# Nanobody variants against a Pseudomonas helix-turn-helix protein

The target is a Pseudomonas DNA-binding protein with a helix-turn-helix domain, and the sequence may cover only one domain of it.

Target sequence: MRALQPKPTPSLPPVVQPSGDGAPHIRLTRKELEVMRWAMLGKSSWEIARILDCTESAVNYHFANIRVKFNVSSRWVALRQAAQMGLVKP

Starting nanobody (VHH): DVQLVESGGGLVQAGGSLRVSCAASGRTLDKYRVGWFRQAPGKEREFVAAIIWADGSTYYADSVKGRFTISRDSAKNTVYLQMNSLKPEDTAVYYCAAYRFIDDEETNEIIIENYWGQGTQVTVSS

Co-folded model of the target and the binder:
């Protein structure tokens, strides 16, 4: 296996063109919304896992999906953007 | 669906003003929030301002409050961002977005329906 030699990532955000049909761009599961809402209240992944009766790994998995869906590098950036957009209450 | 075309970007001196516009077409905006995000080189996209089309309520990021004003012209389906007291830190590509939240009861998911413009460059020189 060759070592990866990534090119520098462009500094500009991806410009997502809607399809001709205007299809939805981000789909969030109920669990993803739940973990976001608890995180907005200051709960850690461990605390959220206890609240939702699941593993901390499952909570972290949901945040990983959220980061990909929002195309951001951290859950904090995703949460702030979601709050500013009105998806979740601060 | 919704198509968004930004205009009005350019080069401006620090302390100056600039107005960017976003013309929407394709469908009515009554169910949408319309606003602006920006992205500077090497940084992640950030929220700037939005207006809830139905009632005209406006929202601003803390970094722009008091300097930027978002407004709409309902007859033209157009959103404006008046940017005053510009700083070099405001340099970015400014993207217009129209978005709404849809409950998909068949899949038990929330859909964020997003439409984005191509962006307009705003450059604030020292």
């Amino acid at each position: 296996m060759r070592a990866l030699q990534p090119k520098p990532t462009p500094s500009l955000p991806p410009v997502v063109q809607p399809s001709g049909d205007g299809a939805p761009h981000i789909r969030l599961t109920r669990k993803e919304l739940e973990v976001m809402r608890w995180a907005m209240l200051g709960k850690s992944s461990w605390e959220i896992a206890r609240i939702l009766d699941c593993t901390e790994s499952a909570v972290n998995y949901h945040f990983a999906n959220i980061r990909v869906k929002f195309n951001v590098s951290s859950r904090w950036v995703a949460l702030r953007q979601a709050a500013q957009m009105g998806l979740v209450k601060p | 669906d919704v198509q968004l075309v930004e205009s009005g970007g350019g080069l401006v001196q620090a302390g100056g003003s600039l107005r960017v516009s976003c013309a929407a077409s394709g469908r009515t905006l009554d169910k949408y929030r319309v606003g602006w995000f920006r992205q500077a080189p090497g940084k992640e996209r950030e929220f700037v301002a939005a207006i809830i089309w139905a009632d005209g309520s406006t929202y601003y990021a803390d970094s722009v409050k008091g300097r930027f004003t978002i407004s709409r012209d309902s007859a033209k389906n157009t959103v404006y961002l008046q940017m005053n007291s510009l700083k070099p830190e405001d340099t970015a590509v400014y993207y217009c977005a129209a978005y709404r939240f849809i409950d998909d009861e068949e899949t038990n998911e929330i859909i964020i329906e997003n439409y984005w413009g191509q962006g307009t460059q705003v450059t604030v020189s020292s």

Numbering is sequential along each chain and follows no antibody scheme. The site includes the target's I26–L28 strand, its nearby helical residues R30 and L33, and its Q84–L87 stretch, where a helix ends in a loop. The binder's CDR3 pairs with the strand through the backbones of I110 and I112, while its R33, F37, Y99 and F101 gather around target M85.

All structures and binding outcomes here come from computation, with no experimental measurement behind them. Each variant is made from and compared with the template, the best binder so far.

## I110F/I111Q

Binder I110 packs against target L33, and I111 against target R27. The pair is computed to be strongly unfavorable. F110 keeps the backbone bond and adds packing with target L28 and L87, and Q111 still meets R27, but binder D104 loses its salt bridge to R27. The ring may be too bulky to let the neighboring loop settle.

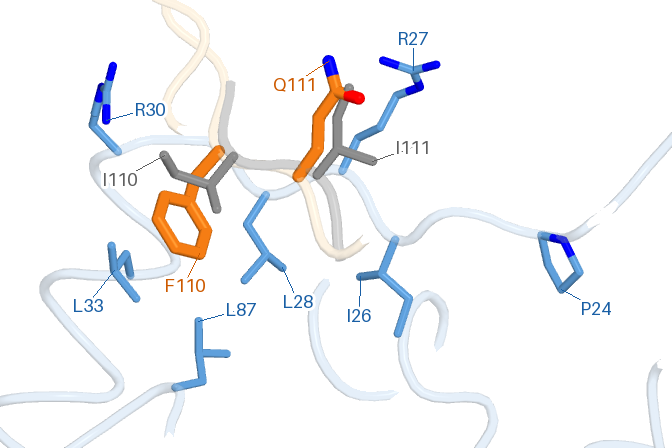
I110F/I111Q near target I26, R27, L28 and L33, with old side chains gray, new ones orange and target residues blue. Dashes in these pictures mark polar contacts in a single prediction; some don't hold up in repeat predictions, and the text doesn't count them.

## R33K/D104N

Binder R33 hydrogen-bonds to the backbone of target M85, and D104 pairs with target R27. This variant is computed to be unfavorable. K33 only grazes M85, N104 has no steady partner, and the pose shifts, costing binder Y99 its bond to M85. Lysine may lack arginine's reach, though the lost salt bridge could also matter.

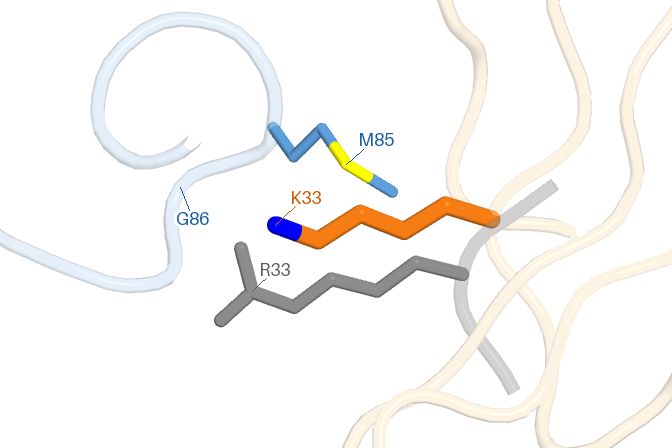
R33K beside target M85 and G86.

## F101Y/I112L

Binder F101 covers target M85, G86 and L87, while I112 sits against target I26, L28 and F70. Together the replacements are computed to be strongly unfavorable. No reliable pose emerges, so contacts cannot explain the loss. An added hydroxyl or a relocated branch may fit poorly in these snug positions.

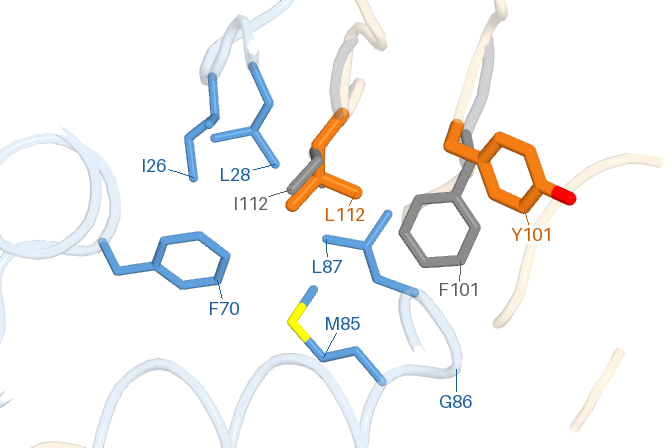
F101Y/I112L laid onto the template's pose, with target I26, L28, F70 and M85–L87.

## T107Y/I111Q

Binder T107 brushes target R27, and I111 rests against it. The result is computed to be strongly unfavorable. Y107 finds no lasting contact, while Q111 touches target H25 and R27. New bonds from binder D103 and N108 to target R30 do not compensate. Both variants with Q111 fare badly, suggesting that β-branched isoleucine supports the strand pairing.

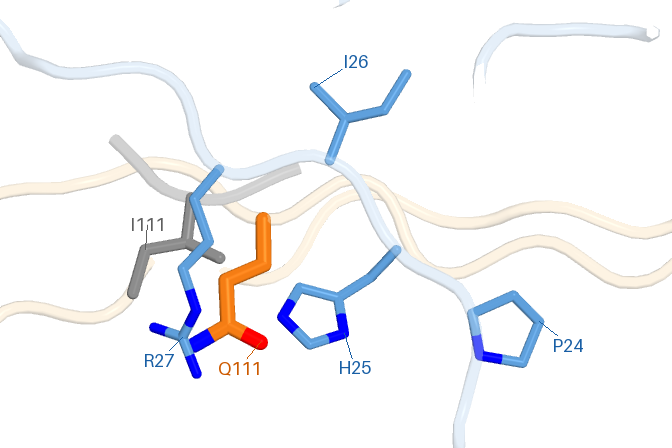
I111Q alongside target P24–R27.

## Y59R/N108D

Binder Y59 has no steady target contact, and N108 lies against target R30. This pair is computed to be favorable and becomes the template. In a shifted pose, R59 hydrogen-bonds to the backbone of target A83, and D108 forms a salt bridge with R30. Either could help: arginine suits the exposed carbonyls at a helix end, and aspartate complements R30's charge.

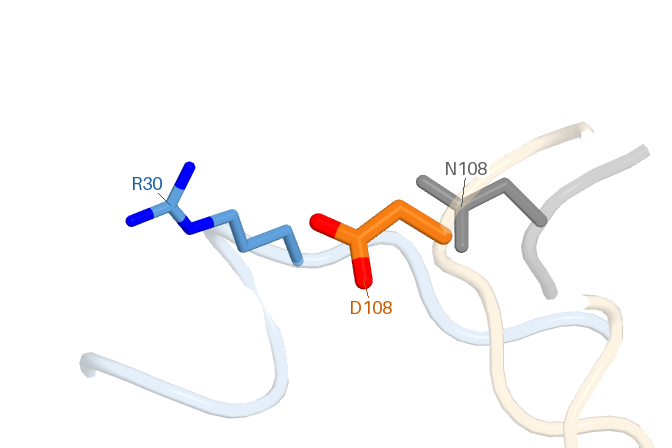
N108D beside target R30.

## F101L/I110V

Binder F101 spans target M85–L87, while I110 bonds to target L28 and touches L33. The variant is computed to be strongly unfavorable. The pose moves, and V110 keeps both contacts, but L101 reaches only L87. Losing the ring's broad cover of the target loop is the likelier cause.

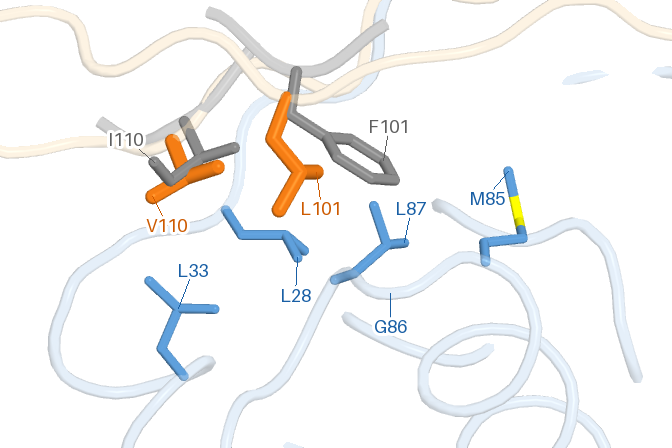
F101L/I110V with target L28, L33 and M85–L87.

## Y99I/I112F

Binder Y99 packs against target M85 and bonds to its backbone, and I112 pairs with target I26. These replacements are computed to be strongly unfavorable, and the complex cannot be placed with confidence. Isoleucine offers no side-chain hydrogen bond and phenylalanine may crowd the strand, but there are no contacts to test either idea.

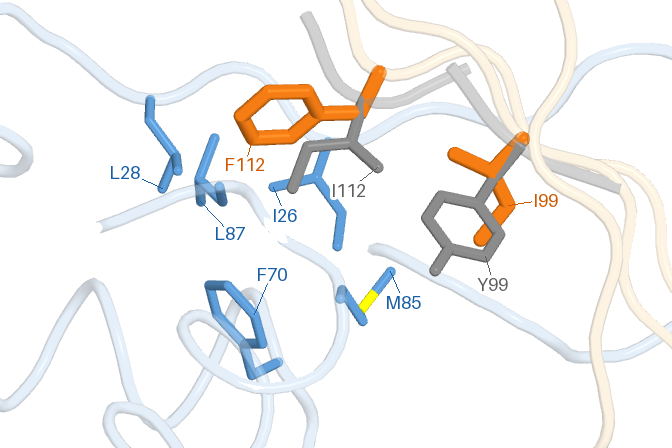
Y99I/I112F laid onto the template's pose, with target I26, L28, F70, M85 and L87.

## F101L/Y115A

Binder F101 lies over target M85–L87, and Y115 touches target A23. Replacing both rings is computed to be strongly unfavorable. There is no dependable pose to inspect. A second loss with L101 points toward that position, although A115 may contribute.

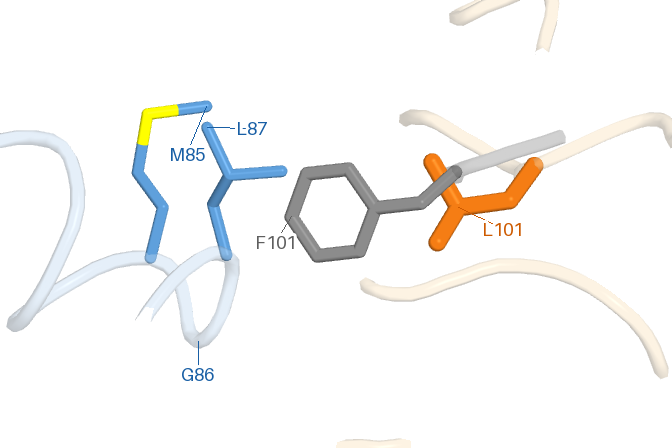
F101L laid onto the template's pose, near target M85–L87.

## Y99W/I110T

Binder Y99 bonds to and packs against target M85, while I110 meets target L28 and L33. The combination is computed to be favorable, and both replacements enter the template. W99 keeps both M85 interactions, T110 keeps the L28 backbone bond without touching L33, and binder R59 gains packing with target Q84. The larger indole may cover M85 better while still donating a hydrogen bond, and threonine preserves the β-branching that suits a strand.

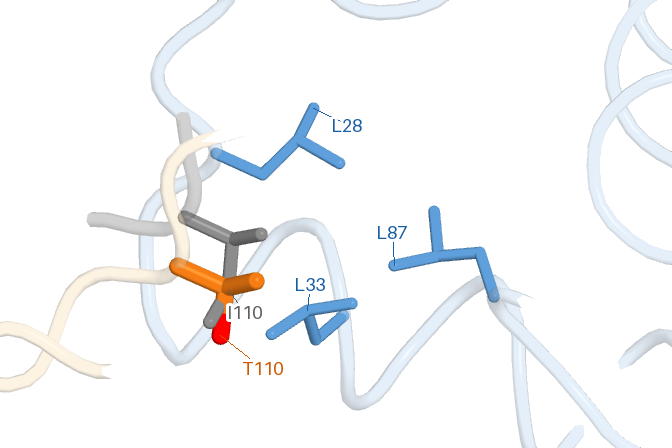
I110T near target L28, L33 and L87.

## W99L/D108E

Binder W99 holds target M85, and D108 both packs and pairs with target R30. This variant is computed to be strongly unfavorable. L99 touches M85 without a hydrogen bond, and E108 retains only the salt bridge. Binder R33 and F37 also lose their M85 contacts, suggesting that an aromatic donor at 99 organizes the cluster.

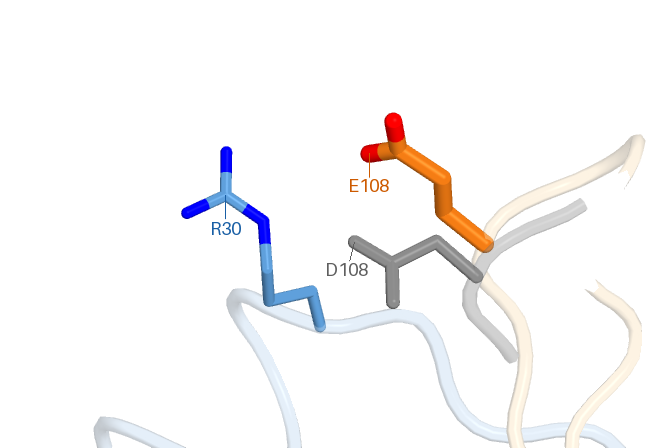
D108E beside target R30.

## R33E/T107V

Binder R33 bonds to the backbone of target M85, and T107 skims target R27. The pair is computed to be unfavorable. V107 remains peripheral, while E33 hardly reaches M85, and framework contacts with target S73, Q81 and M85 thin out. Glutamate cannot donate to a backbone carbonyl, which plausibly explains the loss.

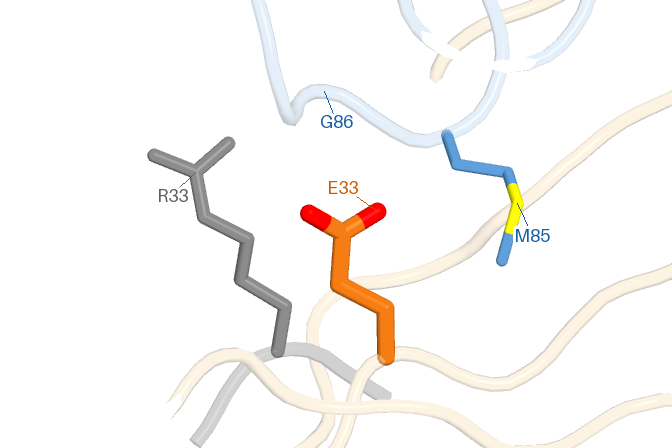
R33E beside target M85 and G86.

## R59Y/E109I

Binder R59 contacts target A83 and Q84, while E109 forms a salt bridge with target R27 and touches L28. The outcome is computed to be unfavorable. Y59 makes no steady contact. I109 packs along target R27–T29, but R27 loses its salt bridges to both binder 109 and D104. Added nonpolar contact apparently cannot repay these polar losses.

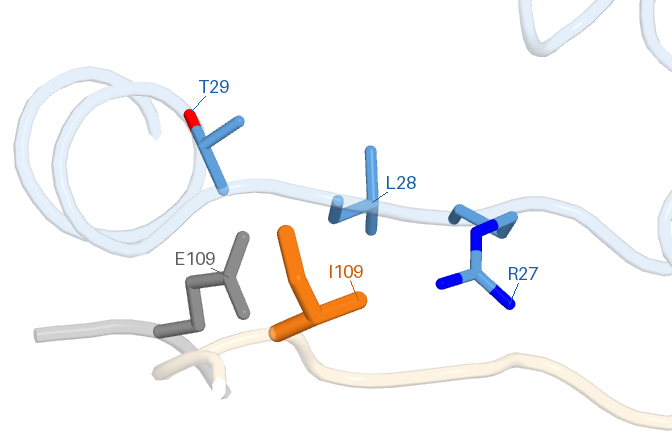
E109I along target R27, L28 and T29.

## R33I/T110Y

Binder R33 and T110 bond to the backbones of target M85 and L28, respectively. Replacing them is computed to be strongly unfavorable. I33 scarcely meets M85. Y110 keeps its backbone bond and reaches target L33, but binder E109 and I112 stop packing against L28. Both the missing donor and crowding by the ring may contribute.

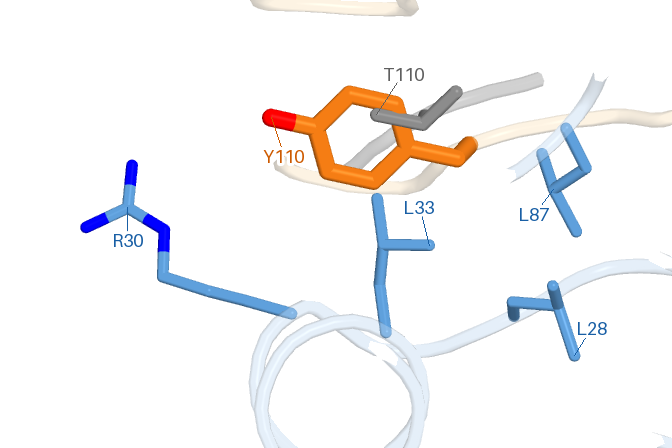
T110Y among target L28, R30, L33 and L87.

## F101W/E113R

Binder F101 covers target M85–L87, and E113 leans on target H25. This variant is computed to be strongly unfavorable. W101 retains G86 and L87 but loses M85, while R113 leaves H25 and only brushes target P24. Tryptophan may fit the loop less closely, though its effect cannot be separated from the charge reversal.

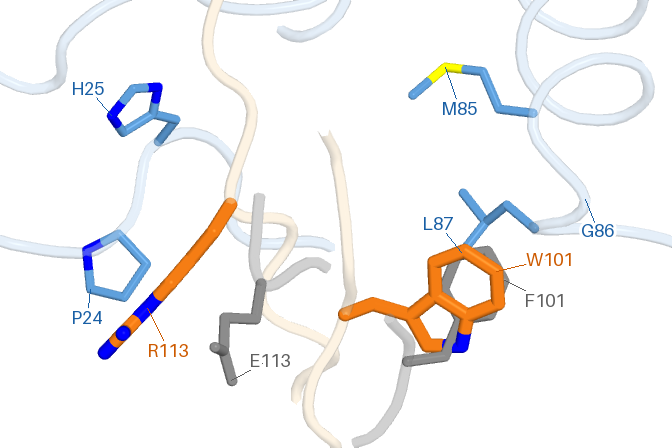
F101W/E113R with target P24, H25 and M85–L87.

## D103Y/N114S

Binder D103 has no stable partner, and N114 lightly touches target P24–I26. The pair is computed to be favorable and is carried into the template. S114 makes a backbone hydrogen bond to target H25, and binder W116 gains contact with target Q17. The smaller serine may let the chain approach more closely. Y103 makes no steady contact, so any contribution from it is unexplained.

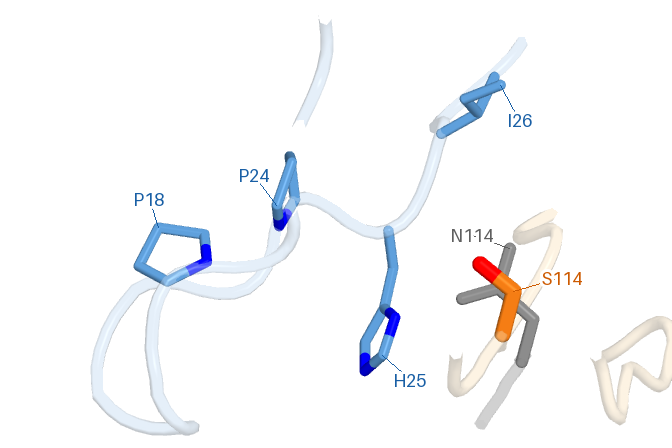
N114S near target P18, P24, H25 and I26.

## R59H/T110V

Binder R59 bonds to the backbone of target A83, and T110 to that of target L28. The change is computed to be roughly neutral, so the template stays. In a shifted pose, H59 packs against target Q84, V110 keeps its bond and adds target L33, and binder W116 leaves target Q17. Valine closely matches threonine in shape, and the small gains and losses may cancel.

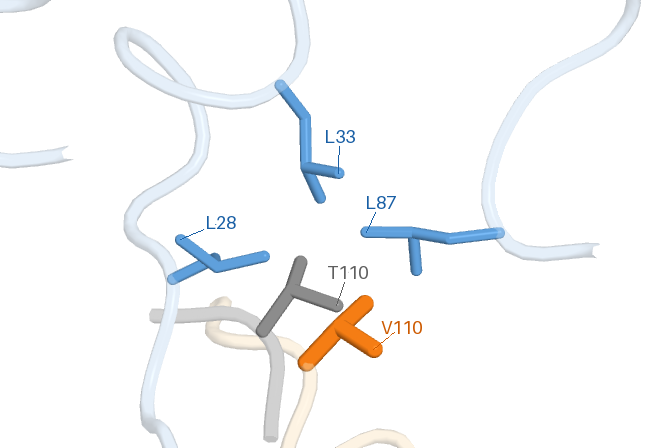
T110V near target L28, L33 and L87.

## R59N/D104R

Binder R59 bonds to target A83, and D104 forms a salt bridge with target R27. This variant is computed to make little difference and is not kept. N59 bonds to the backbone of target Q84, perhaps substituting for arginine at the helix end. R104 has no steady contact, and binder R33 loses its bond to target M85. The contacts do not explain why these losses cost so little.

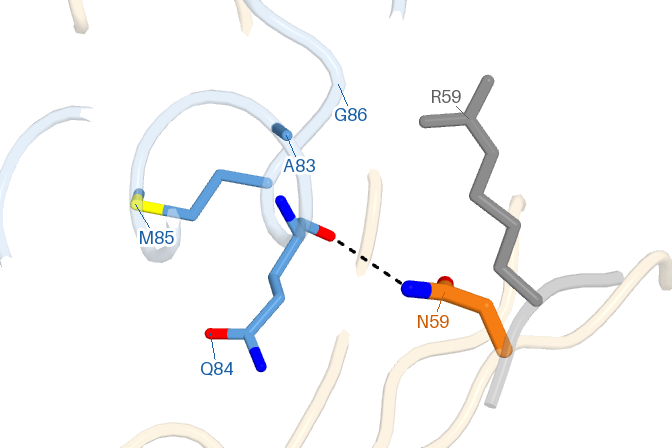
R59N beside target A83–G86.

## F101N/T110Y

Binder F101 packs across target M85–L87, and T110 pairs with target L28. Together the replacements are computed to be unfavorable. N101 bonds to the M85 and G86 backbones, and Y110 adds a bond to target R30 and packing with R30 and L33. However, the pose shifts, and binder R33, E44 and W116 each lose a contact. The new bonds seem to come at the expense of the wider fit.

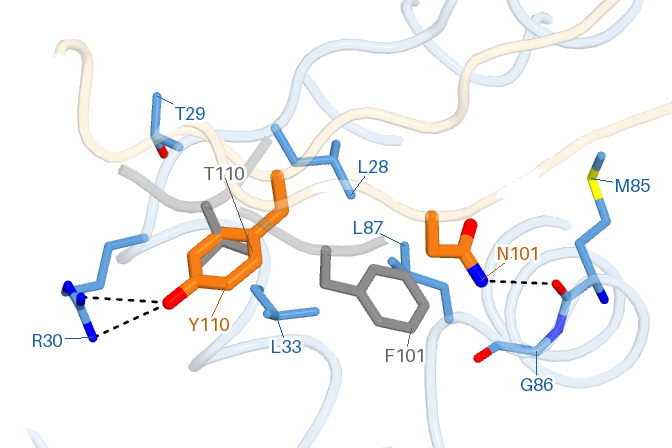
F101N/T110Y with target L28–R30, L33 and M85–L87.

## R33L/R59Y

Binder R33 contacts target M85 and G86, and R59 bonds to target A83. Replacing both arginines is computed to be strongly unfavorable. L33 of the binder only grazes M85, Y59 has no steady partner, and the pose moves. The likely cause is the loss of both hydrogen bonds to the end of the target helix.

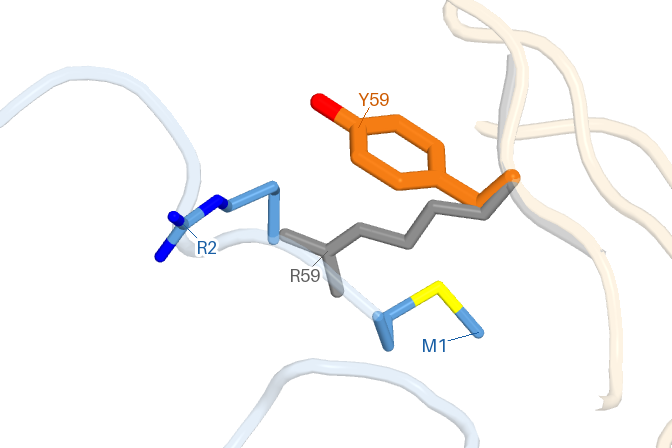
R59Y with the old binder laid onto the new pose, showing target M1 and R2.

## The final design

The best design carries Y59R/Y99W/D103Y/N108D/I110T/N114S. It is computed to be far more favorable than the start, with a confidently predicted interface. Its replacements arrive in pairs, so none earns credit alone.

Final sequence: DVQLVESGGGLVQAGGSLRVSCAASGRTLDKYRVGWFRQAPGKEREFVAAIIWADGSTRYADSVKGRFTISRDSAKNTVYLQMNSLKPEDTAVYYCAAWRFIYDEETDETIIESYWGQGTQVTVSS

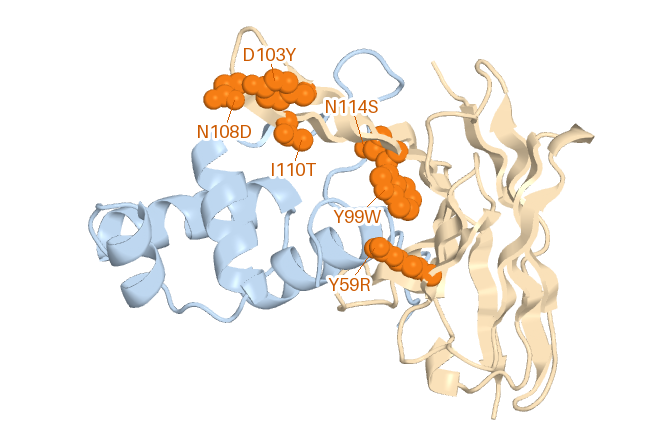
The final complex, with the target pale blue, the binder pale orange and side chains that differ from the start as orange spheres.

## What this target wants from a binder

The predictions favor a CDR3 whose backbone runs along target H25–L28, bonding through binder positions 110, 112 and 114. They prefer a compact β-branched residue such as threonine or valine at 110, isoleucines at 111 and 112, and serine at 114. Acidic binder residues D108 and E109 complement target R30 and R27, while the salt bridge from D104 appears dispensable.

Around target M85, the predictions favor arginine at binder 33, an aromatic hydrogen-bond donor such as tryptophan at 99, and phenylalanine at 101, supported by framework F37, E44 and F47. Binder position 59 accepts arginine, histidine or asparagine, each reaching target A83 or Q84.

With the caution that every replacement has a partner, the predictions argue against replacing binder R33, F101, I111 or I112, and against aliphatic residues at 99, rings at 110 or tyrosine at 59. Extra local contacts often fail to improve predicted binding when the strand or the M85 cluster is disturbed.